Designing a minibinder against a Nocardia SnoaL-like protein

A histidine sits amid the binding site of this SnoaL-like domain-containing protein from Nocardia, on a helix that also presents leucine, methionine and several acidic side chains. The site continues across a glycine-glycine-proline stretch and onto neighbouring strands.

Target sequence: MIATDLVRQFYATQVHALDDGDFDGYAATFGPGSIFRIAGGPTLRGRDEIVGHSLLMRSERSLRGAIQRHYMFDYSIRAMPSGTCVRACVLTVESSPGRPAIPTGIISCEDLLTPADDGGIWVESRNAELLG

Starting minibinder, 72 residues: MSELIEKMRSILDELRNSPKKDEELAQKAFSLFMEIMDFFDRVSSSSSEGREVSELAVELLVLYRENFSLPF

Computed backbone of the complex, before any changes:
Amino acid sequence: MIATDLVRQFYATQVHALDDGDFDGYAATFGPGSIFRIAGGPTLRGRDEIVGHSLLMRSERSLRGAIQRHYMFDYSIRAMPSGTCVRACVLTVESSPGRPAIPTGIISCEDLLTPADDGGIWVESRNAELLG
Amino acid sequence: MSELIEKMRSILDELRNSPKKDEELAQKAFSLFMEIMDFFDRVSSSSSEGREVSELAVELLVLYRENFSLPF
């Protein structure tokens, strides 16, 4: 079982990369053959599609002059034969000039984390569902 | 070129008429956006064709977000 502190540090790294637009860093937190399933949306296969979708959503926010931040919490970590399963909640917050920051989504994530080539970990699969 | 624009117009119509959380349509639309990104690797957004694709892409993107409420 991967230690809780390692999991928290991993997700902090991933979320900062995404929020900062460091898409090379963001891609590196996913396995090269990873699967990211969005309930009611597409399934993203591999790093290029995962980054492409994030770029698409960042472009949409740019049209509105908005920026977004992600906050992950309520981790539930379980060992599985295939890796480490993590359930978490994600809160998204958006802001734009002249407006206060507002919450924009509550997301349920369920991830499978596996050993990466460099001795760290990465997301092998993610199932995400927007709850509200 | 006209083939991409025709596909964009077709998907735009589907998005306008689709119920929310249509996973098959969401997948089609995302695949189309990947094609659009590839198109702009080769064609300037300031060209005649590029401007038309850009205008349609904006409409598609707004409806995509509205229909599918994506988390990332």

All structures here are predictions, and every effect on binding is computed from their interfaces rather than measured.

The histidine is target H53. Binder helices 2 and 3 both touch it, while the binder's C-terminal loop reaches toward target F36, I38 and I107. Each design is made from the current lead and compared with it, beginning with the starting sequence.

What does F72R do at the tip of the binder's tail? Predicted affinity falls sharply. The phenylalanine rests against target F36, H70 and C109, whereas arginine finds no lasting partner, and binder P71 loses target I38. A positive charge probably suits this largely nonpolar patch poorly.

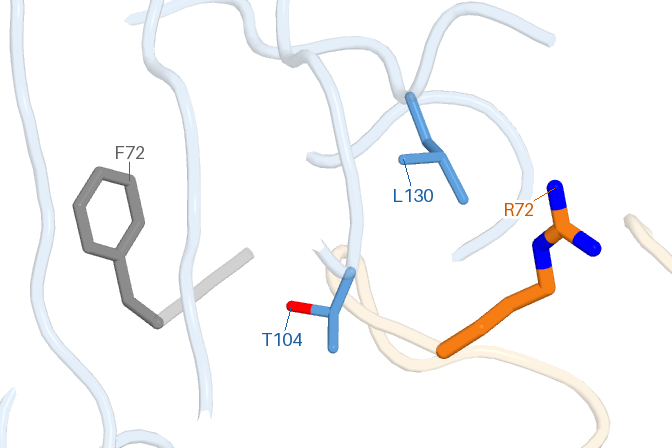
F72R with the old binder laid onto the new pose, showing the old side chain in gray, the new one in orange and target T104 and L130 in blue. These views use one predicted model apiece and draw its polar contacts as dashes; a bond that most other predictions lack is treated as absent in the text.

How does L61Y, in helix 3, fare? The modelled interface deteriorates greatly. Leucine touches target L56, S59 and E60. Tyrosine keeps L56 and E60 but gives up S59, and binder Y64 loses its hydrogen bond to target H53. The larger ring may shift the helix enough to disturb that bond.

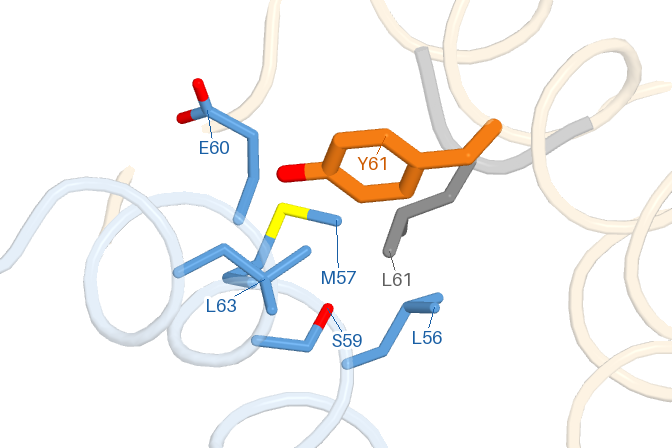
L61Y beside target L56, M57, S59, E60 and L63.

What follows from Y64V, one turn along the same helix? The design is predicted to bind far worse. Tyrosine hydrogen-bonds to target H53 and lies against L56 and M57, but with valine the binder cannot be placed reliably. A short, branched side chain presumably supplies neither the reach nor the polar tip this spot uses.

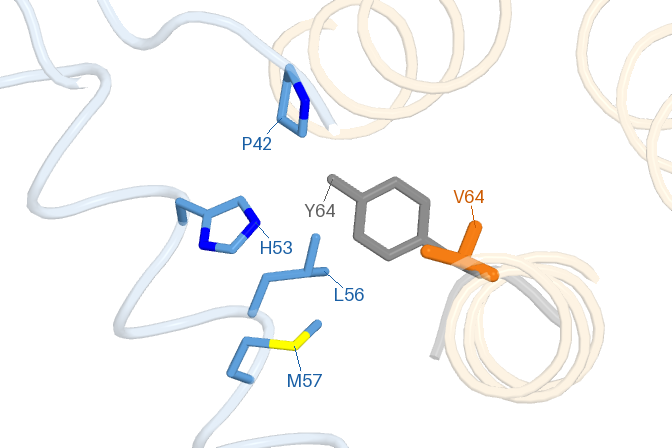
Y64V laid onto the earlier design's pose, with target P42, H53, L56 and M57.

What is the effect of F33I in helix 2? It is predicted to impair binding severely. Both side chains touch target L56, so the contacts do not explain the result. Isoleucine branches close to the backbone, which could make it an awkward fit here.

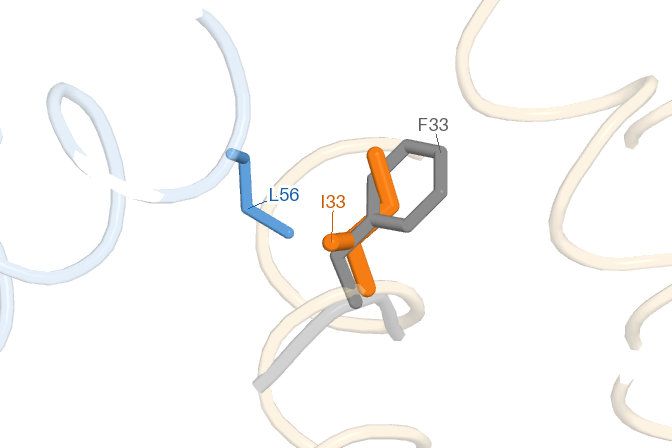
F33I next to target L56.

How does A57K, in helix 3, compare? Predicted affinity rises, and this design becomes the current lead. Alanine has no persistent contact with the target, and lysine only grazes target S59, which hardly accounts for the gain. One possibility is that positive charge complements the acidic target helix at a distance, though no salt bridge appears.

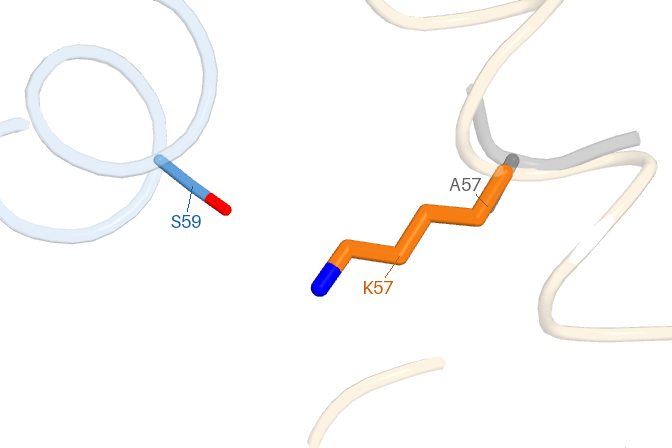
A57K next to target S59.

What happens when helix 2 takes F33P? The design is far inferior by the score. Phenylalanine leans on target L56, while the proline variant has no dependable bound arrangement. Proline lacks the backbone hydrogen needed for helical hydrogen bonding, so it probably distorts a helix that carries much of the interface.

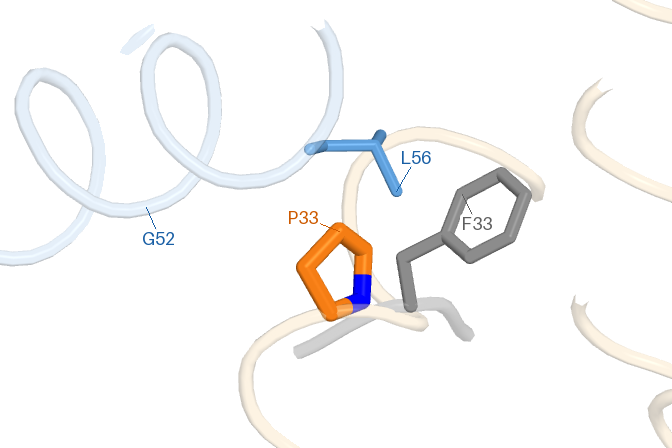
F33P laid onto the earlier design's pose, with target G52 and L56.

What does M37E do further along helix 2? Predicted affinity is about unchanged, and the current lead stays. Methionine touches target G52, whereas glutamate makes no consistent contact. This suggests that the methionine's packing contributes little.

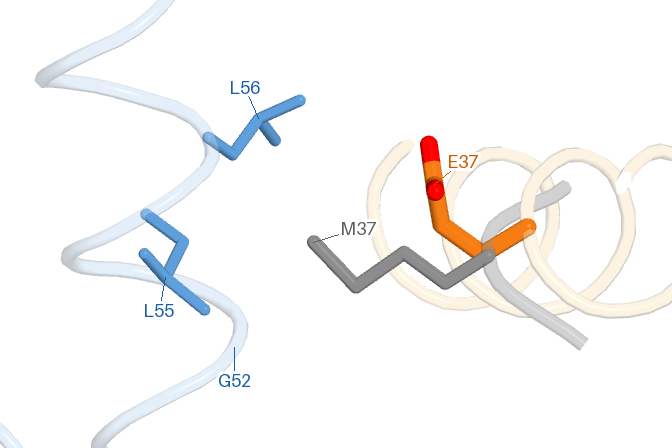
M37E near target G52, L55 and L56.

How does the binder respond to F30H in helix 2? It is predicted to bind worse. Phenylalanine spans target P42, L44, E49 and H53, and histidine keeps all but E49. Binder Y64 also loses its hydrogen bond to target H53 and its contact with L56. New contacts, including a hydrogen bond from the binder's P71 backbone to H53, do not compensate. The smaller, more polar ring probably fills this space less well.

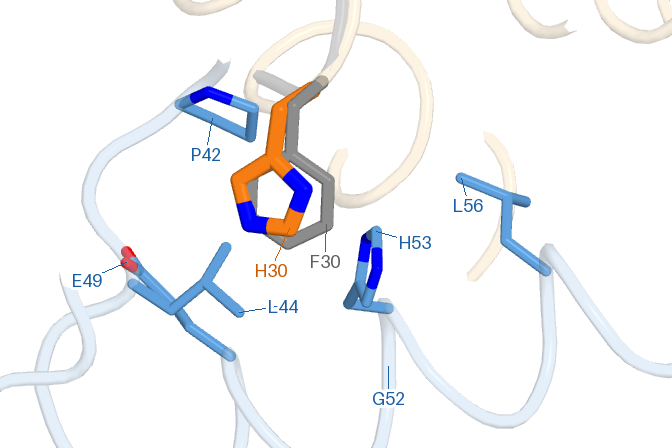
F30H among target P42, L44, E49 and H53.

What comes of combining F33R and M37L in helix 2 with Y64M in helix 3? The modelled interface deteriorates badly. In the current lead, F33 meets target L56, M37 meets G52 and Y64 bonds to H53, but the variant has no trustworthy pose to compare. Losing both aromatic rings is a plausible cause, although no single mutation can be blamed.

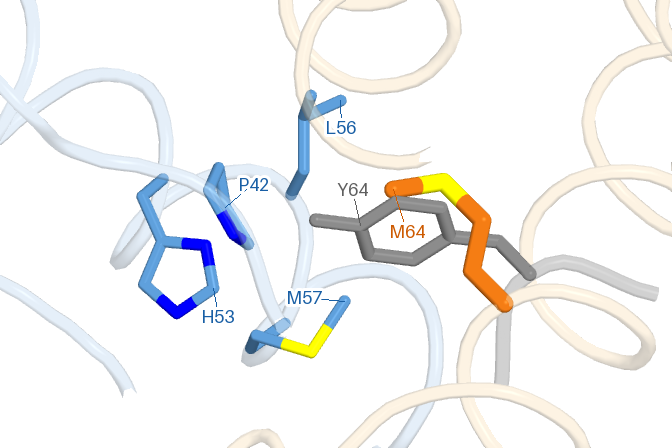
Y64M with target P42, H53, L56 and M57.

What about A26Q, early in helix 2? Predicted affinity falls steeply. Alanine sits against target G41, and glutamine touches both G41 and P42. Glycine lets a partner approach its backbone closely, so a longer side chain may hold the helix away even while adding contact.

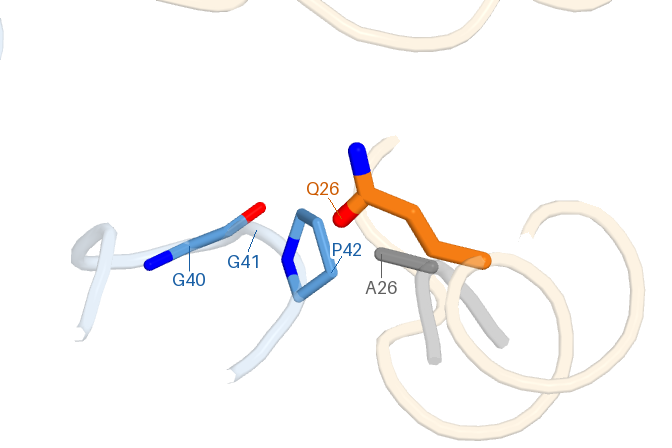
A26Q facing target G40, G41 and P42.

How do V58M and R65E in helix 3 perform with F72S in the tail? Together they are predicted to impair binding greatly. Methionine keeps valine's contact with target L63. R65E replaces a salt bridge to target E60 with a close pairing of negative charges, and serine trades packing against target F36 and I38 for hydrogen bonds to target R61 and Q68. Charge repulsion is a likely contributor, but this design does not isolate it.

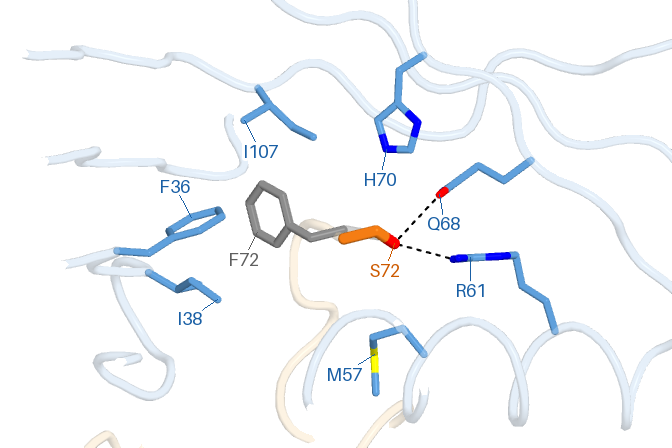
F72S with target F36, I38, R61 and Q68.

Where does A26T leave the design? It is far inferior by the score. Like glutamine, threonine adds target P42 to alanine's contact with G41. That both a long side chain and a short, branched one fare poorly suggests this part of helix 2 has little room to spare.

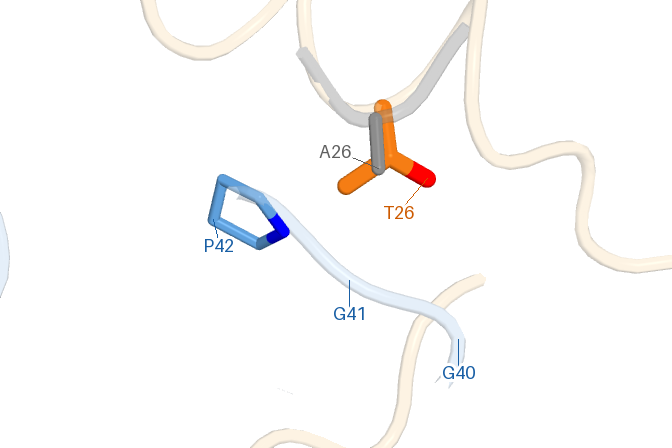
A26T facing target G40, G41 and P42.

What results from F33L and M34K in helix 2 plus L61F in helix 3? The design is predicted to bind much worse. Binder L33 still meets target L56, and K34 turns methionine's contact with target E49 into a salt bridge. Binder F61 keeps target L56 and E60 but loses S59. Elsewhere, binder E23 loses its hydrogen bond to the target G40 backbone, and binder M37 and V58 lose their packing. The resemblance to L61Y hints that a ring at position 61 unseats the helices, though the mutations cannot be separated.

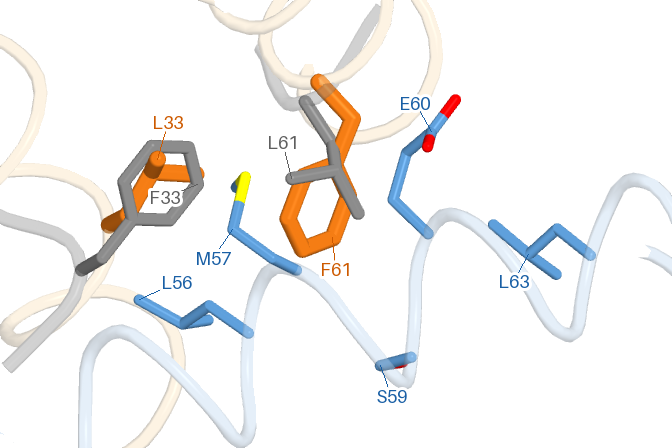
L61F and F33L with target L56, M57, S59, E60 and L63.

What do K21G, in the loop before helix 2, and F33L and M37R, within that helix, do together? The modelled interface improves, and all three join A57K in the current lead. Position 21 only brushes target G40 before and after, and leucine preserves the contact with target L56. Arginine exchanges methionine's contact with target G52 for a salt bridge to D48. Binder M34 gains target D48 and G52, and binder F30 picks up L56 as Y64 releases it. The salt bridge is an appealing explanation, but the credit belongs to the set.

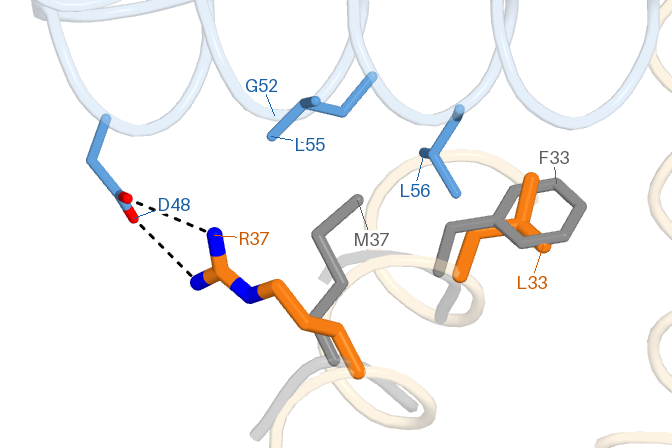
M37R and F33L with target D48, G52, L55 and L56.

How does a design with K28E in helix 2, Y64F in helix 3 and P71Q in the tail fare? Its predicted affinity falls. Position 28 has no stable target contact either way. Binder F64 keeps tyrosine's packing against target P42, H53 and M57 but lacks the hydroxyl that bonds to H53. Glutamine leaves proline's partners, target I38 and I107, to hydrogen-bond with target E60, R61 and Q68, and binder F72 loses target F36. Polar groups must shed water to pair up, so the new bonds may not repay these losses.

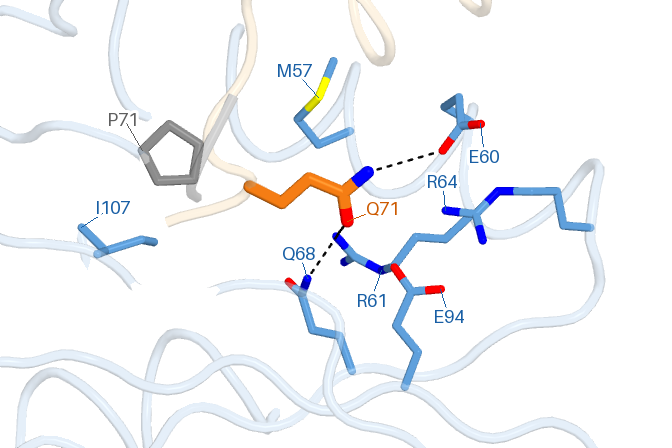
P71Q among target M57, E60, R61, Q68 and I107.

What is the combined effect of Q27W in helix 2, R65Q in helix 3 and F68A in the tail? The modelled interface deteriorates. Tryptophan touches target E49 in place of P42 and forfeits glutamine's hydrogen bond to the T43 backbone. Binder Q65 lies against target M57 and E60 but cannot form arginine's salt bridge. Position 68 only skims the target's glycine stretch in either form. Either lost polar interaction could matter.

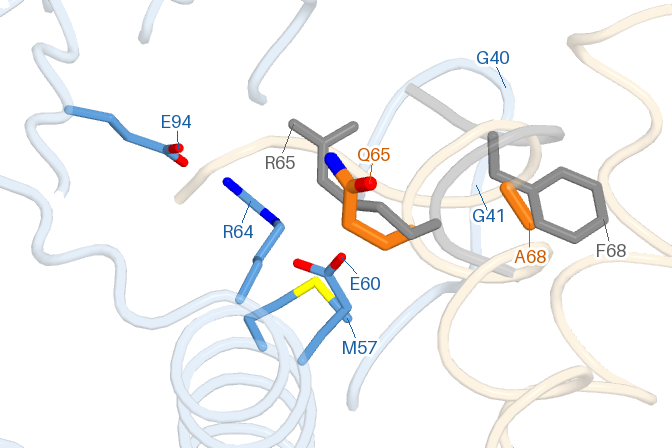
R65Q and F68A with target G40, G41, M57 and E60.

What happens with S48P in helix 3 and P71N and F72A in the tail? The design is roughly level by the score, and the current lead is kept. Position 48 makes no sustained target contact before or after. Asparagine swaps proline's packing against target I38 and I107 for glancing contacts, and alanine gives up phenylalanine's hold on target F36, H70 and V90. Binder L70, however, leaves target H53 and gains F36 and I107, so it may stand in for the missing nonpolar groups.

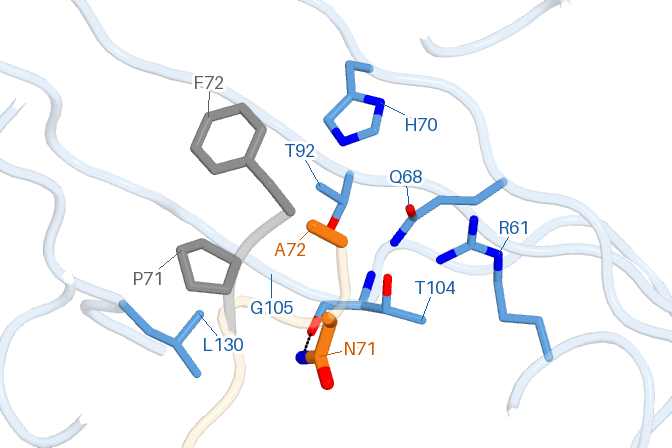
F72A and P71N with target R61, Q68, H70 and T92.

How do M34W in helix 2, L61N in helix 3 and P71W in the tail work out? Predicted affinity falls a long way. Binder W34 keeps target D48 and G52 but loses E49, and the salt bridge from binder R37 disappears. Asparagine loses leucine's contact with target L56 and scarcely reaches E60. Binder W71 leaves target I38 and I107 for L18, with a backbone hydrogen bond to target H70. With every part of the interface disturbed, the cause cannot be assigned to one mutation.

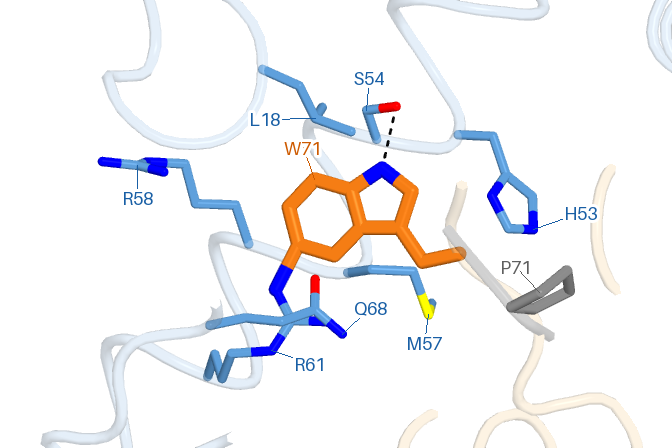
P71W with target L18, H53, M57, R61 and Q68.

The best design overall carries K21G, F33L, M37R and A57K. It is predicted to bind far better than the starting design, and its interface is modelled with confidence.

Final sequence: MSELIEKMRSILDELRNSPKGDEELAQKAFSLLMEIRDFFDRVSSSSSEGREVSELKVELLVLYRENFSLPF

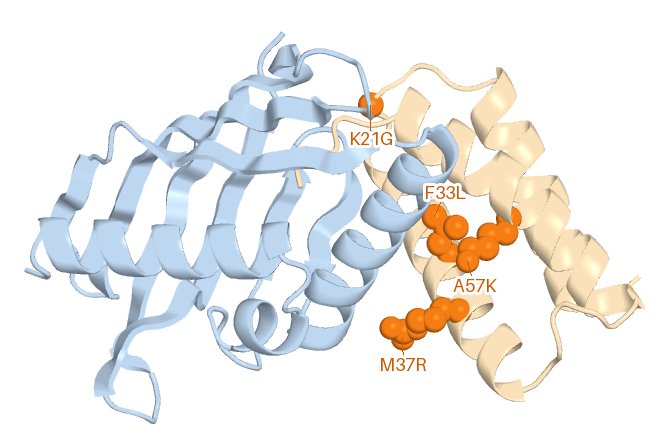
The whole final complex, with the target in pale blue, the binder in pale orange and the side chains that differ from the start as orange spheres.

The predictions favor a nonpolar core around target H53, L56 and P42. On the binder, this means phenylalanine at 30, leucine at 61 and tyrosine at 64, whose hydroxyl can bond to H53. Position 33 accommodates phenylalanine or, alongside the other final mutations, leucine. Opposite the target's glycine stretch, binder position 26 does best as a small alanine, flanked by E23 and Q27, which hydrogen-bond to the target backbone.

Around that core, the predictions favor positive charge, with binder R37 paired to target D48, binder R65 paired to target E60, and lysine at binder position 57. The tail appears to need nonpolar cover for target F36 and I107, whether from binder P71 and F72 or from L70. The changes to avoid in the binder are larger residues at 26, histidine at 30, isoleucine or proline at 33, tyrosine at 61, valine at 64 and arginine at 72. Designs with several mutations also argue, less directly, against phenylalanine or asparagine at 61 and against removing or reversing the charge at 65.